# Minibinder variants against a DUF3558 protein

The target is a DUF3558 domain-containing protein from Pseudonocardiaceae.

Target sequence: MLAGVVIAVVAGCSPGETGGDPRPATSEARATSESAEPTESKPSRPKEIKLDGVQPCSTLTTAQQGELKIDEARDRELDVLNNGEPAPTCRFRANGATLFSYNVSLVVGEGIEYWEGGSNLDVDAKTVAGFAAYQYKLSGTSEGYCSYAVDVADKEQVIVQFLPIGEGFTQDQMCQNAAKGAESVLATLQTLK

Starting binder: MDEKEKKIYELFIKMFKKYEKIFLEYFENGLPPGSLPIFLHMVKIMMETELEYKKDRIKEILK

The two are predicted to dock like this:
Amino acid sequence: MLAGVVIAVVAGCSPGETGGDPRPATSEARATSESAEPTESKPSRPKEIKLDGVQPCSTLTTAQQGELKIDEARDRELDVLNNGEPAPTCRFRANGATLFSYNVSLVVGEGIEYWEGGSNLDVDAKTVAGFAAYQYKLSGTSEGYCSYAVDVADKEQVIVQFLPIGEGFTQDQMCQNAAKGAESVLATLQTLK
Amino acid sequence: MDEKEKKIYELFIKMFKKYEKIFLEYFENGLPPGSLPIFLHMVKIMMETELEYKKDRIKEILK
Repeated sequence: MLAGVVIAVVAGCSPGETGGDPRPATSEARATSESAEPTESKPSRPKEIKLDGVQPCSTLTTAQQGELKIDEARDRELDVLNNGEPAPTCRFRANGATLFSYNVSLVVGEGIEYWEGGSNLDVDAKTVAGFAAYQYKLSGTSEGYCSYAVDVADKEQVIVQFLPIGEGFTQDQMCQNAAKGAESVLATLQTLK
Repeated sequence: MDEKEKKIYELFIKMFKKYEKIFLEYFENGLPPGSLPIFLHMVKIMMETELEYKKDRIKEILK
């Protein structure tokens, strides 16, 4: 049996406008367009946080490090965007029973729009402390790490990566940890700026 | 191999087995051409982070 084609959208009502500009169907059928717009809208930043002068290892307080089980912080530089421009980075390390790192990179010159694009990354829109963010990770592997890129200012982003060193983390746990790390970093950054 | 060398060897073998699995999964999933540079970059970040731990552990073993 062939599926009957019932064109249900015939109720486009009407032509209220005679002025010779009847656009019925509409830009208002752009009602679906209204819905589509939010998929590209980001929340307004609660605050613009310029990263100039921020020390990466100051982005988590001692108390926050304790809650995240971090016991060491090391200044590094990391080419986190693979663009040949290393970003100031703190490697916050856990050296206890479970080994992992939070890498916090302060990127200037490139916003989170960098992550909008086809690749072998799984990228999901998120919110961190009211800021727009992208959660990103490798697609197609069961191992790796999870990252949050947070929209702190025009052409700037804070990237928080949770990297397991030992065993014992699922992908969901890595992303939950990265989210927690990102929330803590943003809480501290809002006090520094 | 003496005891210290055996410990160092085991640290690296465990690490290499982890990355062998990551590479096998990447190639077995048939990811698109052109995705290799970002994959390698993310693996590089993982390896650099882990090697820092291994270097510290090796210093302790050799003390």

All structures and binding changes here are computed predictions, not laboratory measurements.

## Polar contacts on both helices

The predicted outcome of K18A/K21R/H41D, with the starting binder as the reference, is a large loss of binding. In the reference's helix 1, Lys18 hydrogen-bonds to the backbone of target Pro164, and Lys21 forms a salt bridge with target Glu143. In helix 2, His41 hydrogen-bonds to target Asn82 and the backbone of Asp79 and Val80. Aspartate is a poor partner for backbone carbonyls, but the variant has no reliable pose, and no single replacement can be blamed.

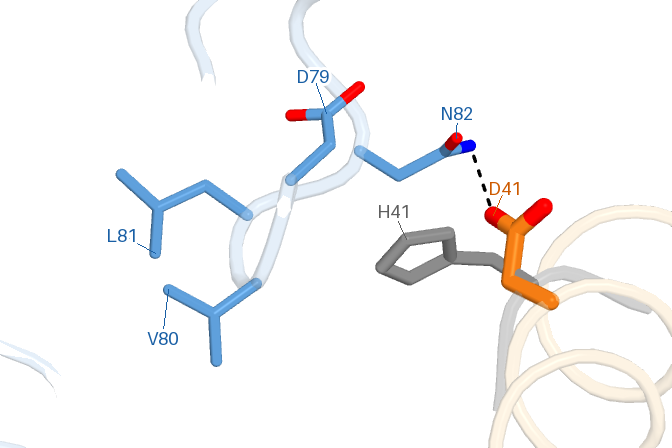
H41D near target Asp79, Val80, Leu81 and Asn82, with the old side chain gray, the new one orange and target residues blue. Here and below, any dashes link polar atoms that lie close in one sampled model; the description keeps to bonds found in a majority of the models.

The modelled outcome of K21E/E48P/D56K is a steep drop in binding. The variant's placement is uncertain, leaving only the old contacts to reason from. Charge reversal threatens the salt bridges from binder Lys21 to target Glu143 and from binder Asp56 to target Arg74 and Arg93. Binder Glu48 only grazes the target, but proline there could disrupt helix 2.

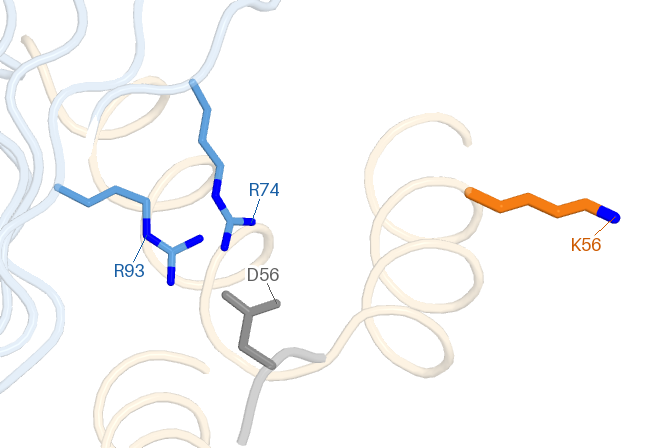
D56K, laid onto the reference pose, near target Arg74 and Arg93.

As for E25Y/I45W/E52W, the binder is expected to bind far worse. In the reference, Glu25 skims target residues 141–143, Ile45 rests against target Leu78 and Tyr145, and Glu52 pairs with target Arg74, Arg76, Arg91 and Arg93. No dependable pose emerges. Added bulk and the loss of an acid facing the arginines are both plausible causes.

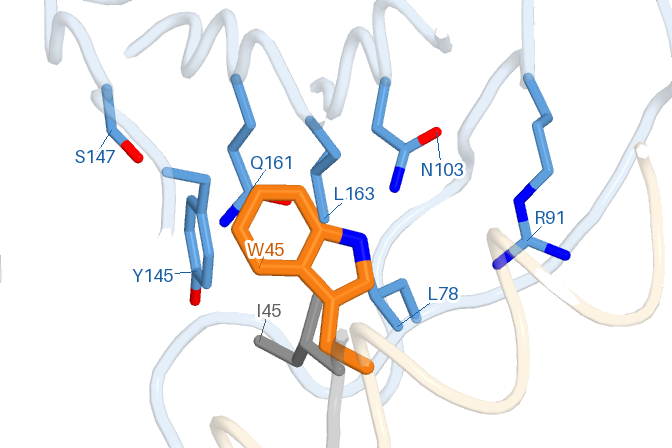
I45W, laid onto the reference pose, near target Leu78, Arg91, Tyr145 and Leu163.

## Helix 2, Ile165 and the arginine patch

For the E50H variant, predicted binding persists essentially unchanged. Histidine lies against target Ile165 just as glutamate does, suggesting that this contact needs no negative charge. Elsewhere, binder Lys18 gains a salt bridge with target Glu143, while binder Ile45 loses touch with target Leu78. The reference stays.

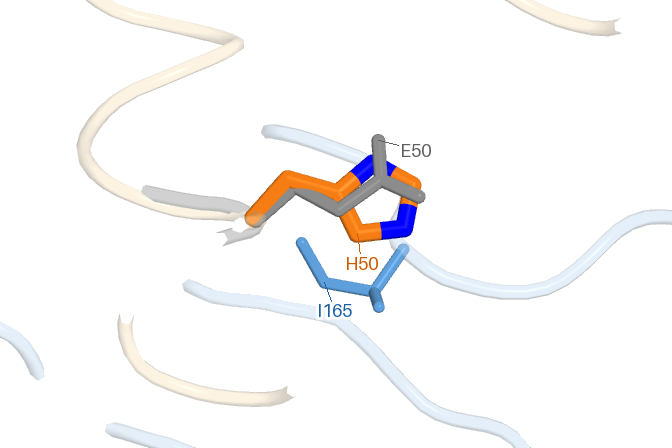
E50H beside target Ile165.

D56Q probably makes a worse binder. Although close to the target's acidic Glu72, binder Asp56 forms salt bridges with Arg74 and Arg93; neutral glutamine offers only a hydrogen bond to Arg93. Links from binder Thr49 to target Asn103 and from binder Glu52 to Arg93 also disappear. Attraction to the arginines seems to outweigh repulsion from Glu72.

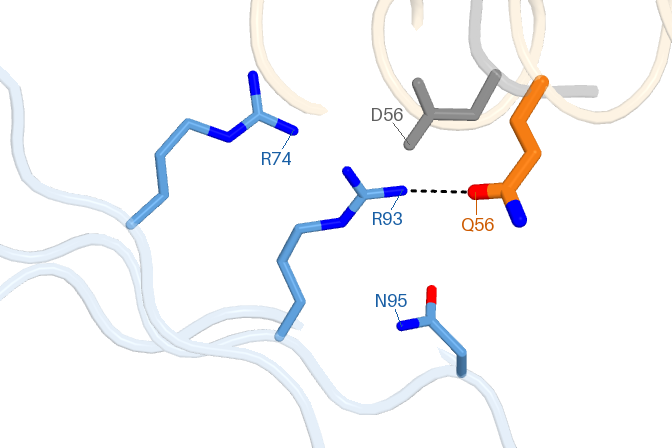
D56Q near target Arg74, Arg93 and Asn95.

Against the reference, the computed result for E25L/H41K/E52Y is a large loss of binding. The variant exchanges binder Glu25, at the margin of the interface, along with the hydrogen-bonding ring of His41 and the acid of Glu52 that faces the target's arginines. It finds no trustworthy pose, so the individual effects remain unresolved.

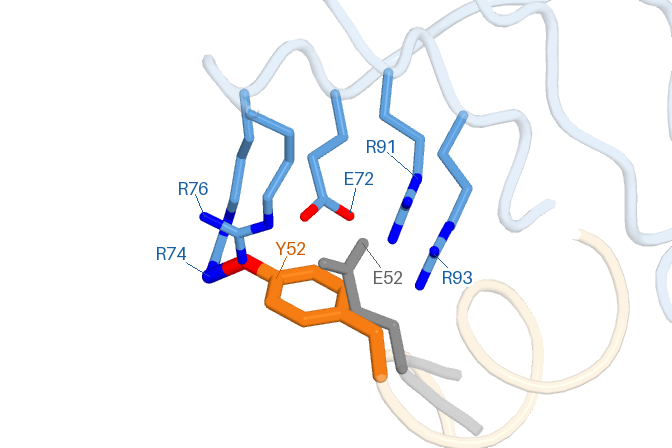
E52Y near target Glu72, Arg74, Arg76, Arg91 and Arg93.

The predicted outcome of Y26R/E48D/T49N is a gain in binding. Binder Thr49 lies against target Arg91 and Leu163 and hydrogen-bonds to Asn103; Asn49 keeps Leu163 and bonds to Ser101 instead. Tyr26 in helix 1 and Glu48 are marginal to the interface, and their successors make no consistent contact.

Binder Lys18 and Glu50 both gain hydrogen bonds to the backbone of target Gly166, while Tyr53 loses its bonds to the target backbone and Glu52 its bridge to Arg93. Asparagine's amide may suit the polar strand surface, but no replacement is isolated. All three carry forward as the new reference.

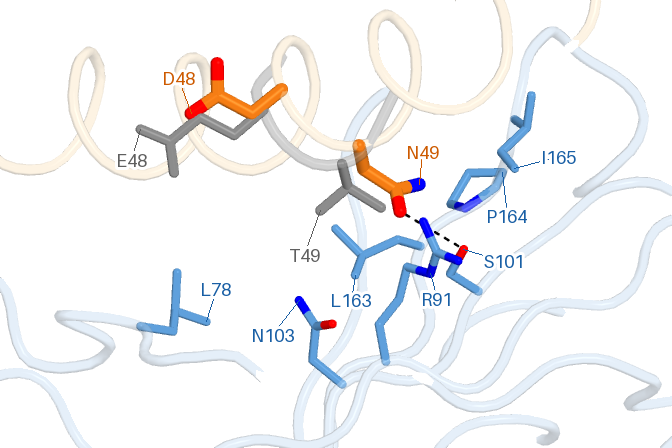
T49N and E48D near target Leu78, Arg91, Ser101, Asn103 and Leu163.

## Helix 1 and the target's loops

With K18F, the binder ends up with weaker predicted binding. Phenylalanine settles against target Gly166 and Glu167 but cannot donate lysine's hydrogen bond to the Gly166 backbone. Binder Glu50 loses its bond there too. This loop appears to reward a polar partner more than a hydrophobic ring.

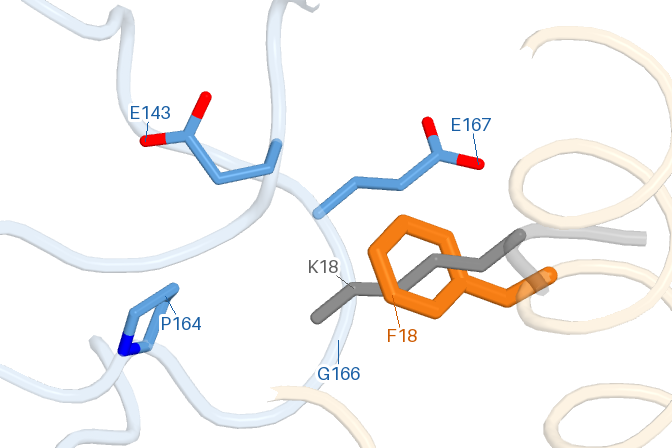
K18F near target Glu143, Pro164, Gly166 and Glu167.

For the E25Q variant, binding to the target probably stays about the same. In the current reference, binder Glu25 hydrogen-bonds to the side chain and backbone of target Ser142. Glutamine bonds to neighboring Thr141 instead, and binder Ile45 slips off target Leu78. The loop seems to accept either acid or amide, and Glu25 is retained.

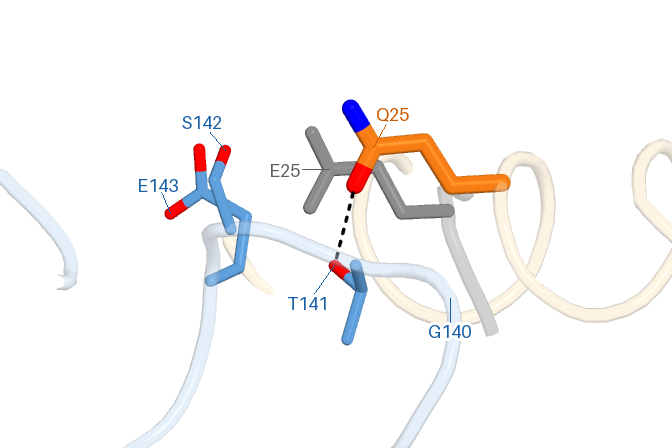
E25Q beside target Gly140, Thr141, Ser142 and Glu143.

K18L/E50I/D56Y is predicted to be a much worse binder. The hydrogen bonds from binder Lys18 and Glu50 to target Gly166 vanish, as does the salt bridge from Asp56 to target Arg93. None of the new side chains holds a lasting contact, and the binder shifts, with Phe39 meeting target Asn120 in place of Ser35 and Ile38. Removing these polar anchors together may let it slide.

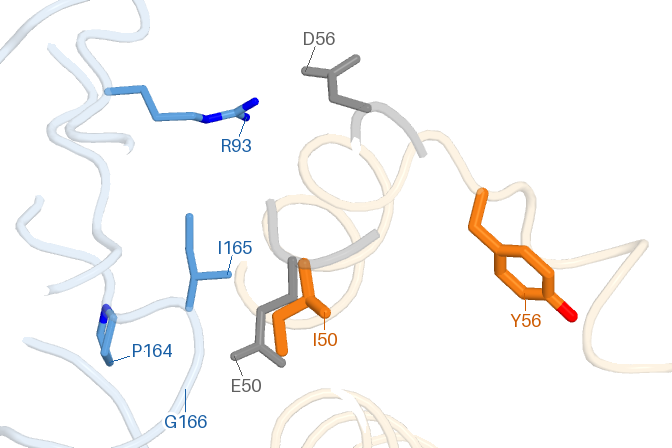
E50I and D56Y near target Arg93, Pro164, Ile165 and Gly166.

Relative to the reference, E25P/S35F/E50L brings a large loss of modelled binding. Binder Pro25 gives up the bonds to target Ser142, and Phe35 loses serine's contact with target Asn120. Leu50 still touches target Ile165 but lacks the bond to Gly166. The pose moves, separating binder Lys18 from Gly166 and Asn29 from target Gly140. Proline could distort helix 1, and phenylalanine may be too large for serine's place, though neither is tested alone.

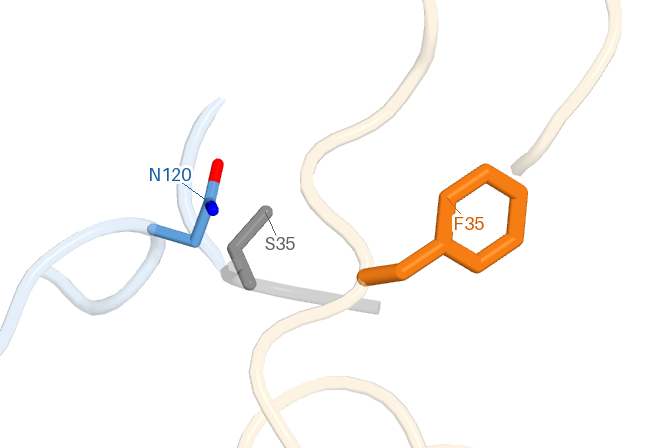
S35F beside target Asn120.

## The binder opposite the arginines

The expected outcome of E52K is a loss of binding. Binder Glu52 forms salt bridges with target Arg74, Arg76 and Arg91. Lysine still lies along Arg76 and Arg91, but brings a positive charge close to Arg76. Attraction giving way to repulsion is the likely explanation, consistent with the losses in the variants carrying uncharged aromatics here.

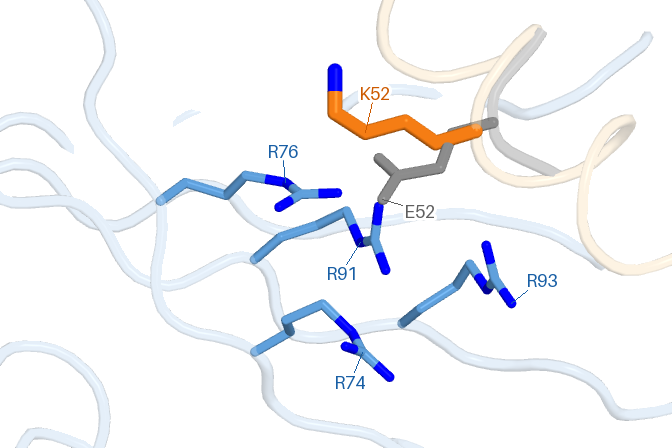
E52K facing target Arg74, Arg76, Arg91 and Arg93.

As for D56L, the binder is computed to bind worse. Leucine merely brushes target Arg93, where aspartate makes a salt bridge. Binder Lys18 also loses its bond to target Gly166, and Glu50 its contact with Ile165. Since both glutamine and leucine fall short on their own, the negative charge is probably what matters at position 56.

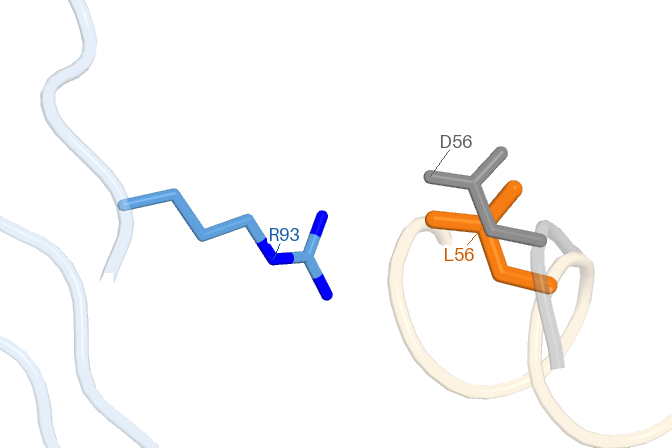
D56L beside target Arg93.

## Around Tyr145 and Gly166

For the M42E/M46I/E50Y variant, binding probably deteriorates. In helix 2, Met42 lies against target Leu121, Lys137, Leu138 and Tyr145; Glu42 keeps Leu121 and Tyr145 and adds a hydrogen bond to the latter. Ile46 retains methionine's contacts with target Gly144 and Tyr145 and also reaches Leu138. Tyr50 stays on target Ile165, but both position 50 and binder Lys18 lose their bonds to Gly166. This variant alone cannot separate the effects.

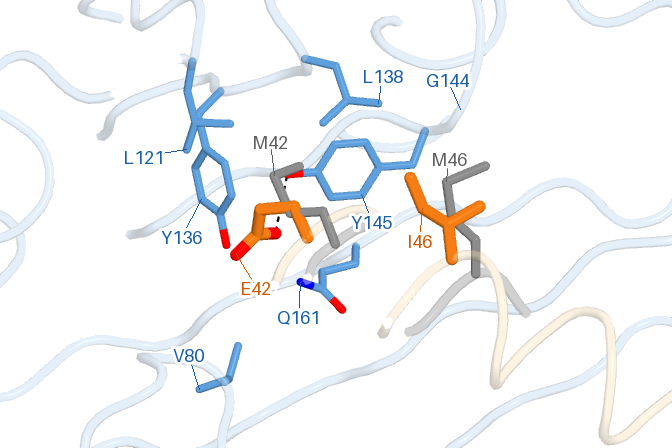
M42E and M46I near target Leu121, Leu138, Gly144 and Tyr145.

M42E by itself probably makes a better binder. Glutamate preserves methionine's packing against target Leu121, Leu138 and Tyr145, giving up Lys137, and hydrogen-bonds to Tyr145. Its methylene groups apparently serve the hydrophobic surface while its tip satisfies the tyrosine. The gain comes despite binder Lys21 losing its salt bridge with target Glu143. M42E joins the reference, and the preceding loss points to M46I, E50Y or their combination with it.

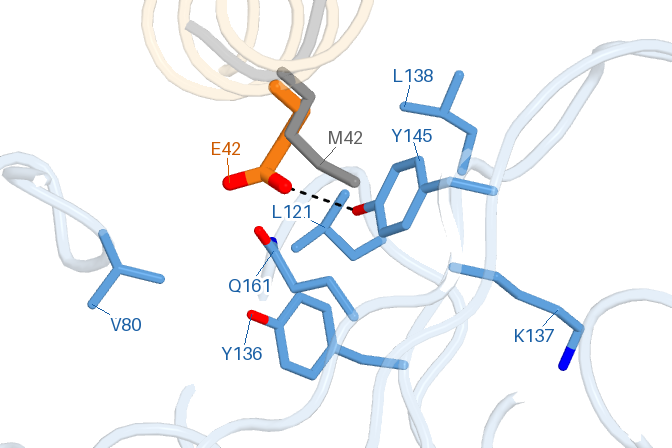
M42E near target Leu121, Lys137, Leu138 and Tyr145.

Compared with this updated reference, the predicted result for M15F/K18F/E50Y is a loss of binding. Binder position 15, in helix 1, has no persistent target contact before or after. Phe18 lies against target Gly166 and Glu167, and Tyr50 against Ile165 and Gly166, but both hydrogen bonds to the Gly166 backbone are gone. Binder Glu42 also leaves target Leu121. The result agrees with K18F alone, though the other replacements may contribute.

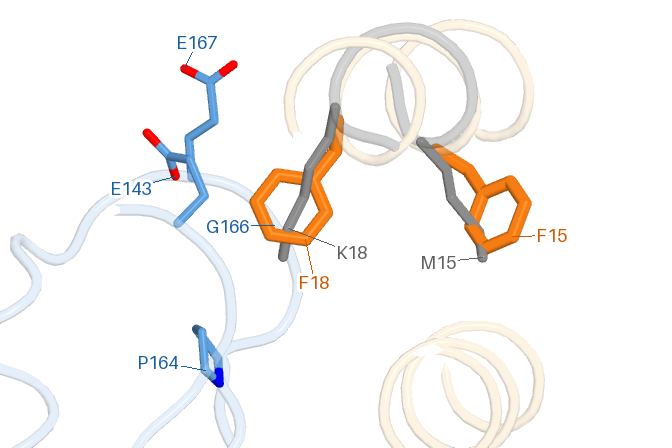
K18F and M15F, with target Glu143, Pro164, Gly166 and Glu167.

## What the target wants from a binder

The best design overall carries Y26R/M42E/E48D/T49N. It has a confidently modelled interface and is predicted to bind far better than the starting binder.

Final binder: MDEKEKKIYELFIKMFKKYEKIFLERFENGLPPGSLPIFLHEVKIMMDNELEYKKDRIKEILK

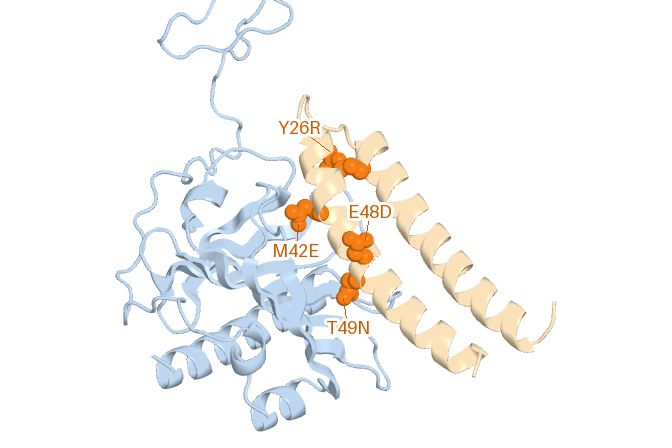
The final complex, with the target pale blue, the binder pale orange and side chains that differ from the start as orange spheres.

The predictions favor acids at binder positions 52 and 56, where Glu52 finally pairs with target Arg76 and Arg91, and Asp56 with Arg93. They also favor a hydrogen-bond donor at position 18, whose lysine joins Glu50 in engaging the backbone of target Gly166. Histidine is tolerated at position 50, though only tested before that bond appears. Position 25 accepts an acid or amide beside target Thr141 and Ser142.

In the middle of the interface, the models favor side chains that both pack and hydrogen-bond. Binder Glu42, against target Tyr145, is the only replacement to improve predicted binding alone. Asn49, bonded to target Ser101, and Arg26, which reaches Ser139 and Thr141 in the final model, share their gain with Asp48.

Around these, the binder's Ile38, Phe39, Ile45, Met46 and Tyr53 cover the target's Leu121, Leu138, Leu78, Tyr145 and Ile165, respectively, while His41 bonds to the backbone of target Asp79 and Val80. None is varied alone, so the case for keeping them rests mainly on their modelled contacts.

The predictions disfavor positive or neutral substitutes for the acids facing the arginines, and trading hydrogen bonds at Gly166 for hydrophobic contact. Helical prolines and bulky aromatics at positions 35 and 45 also look risky, although they appear only alongside other replacements.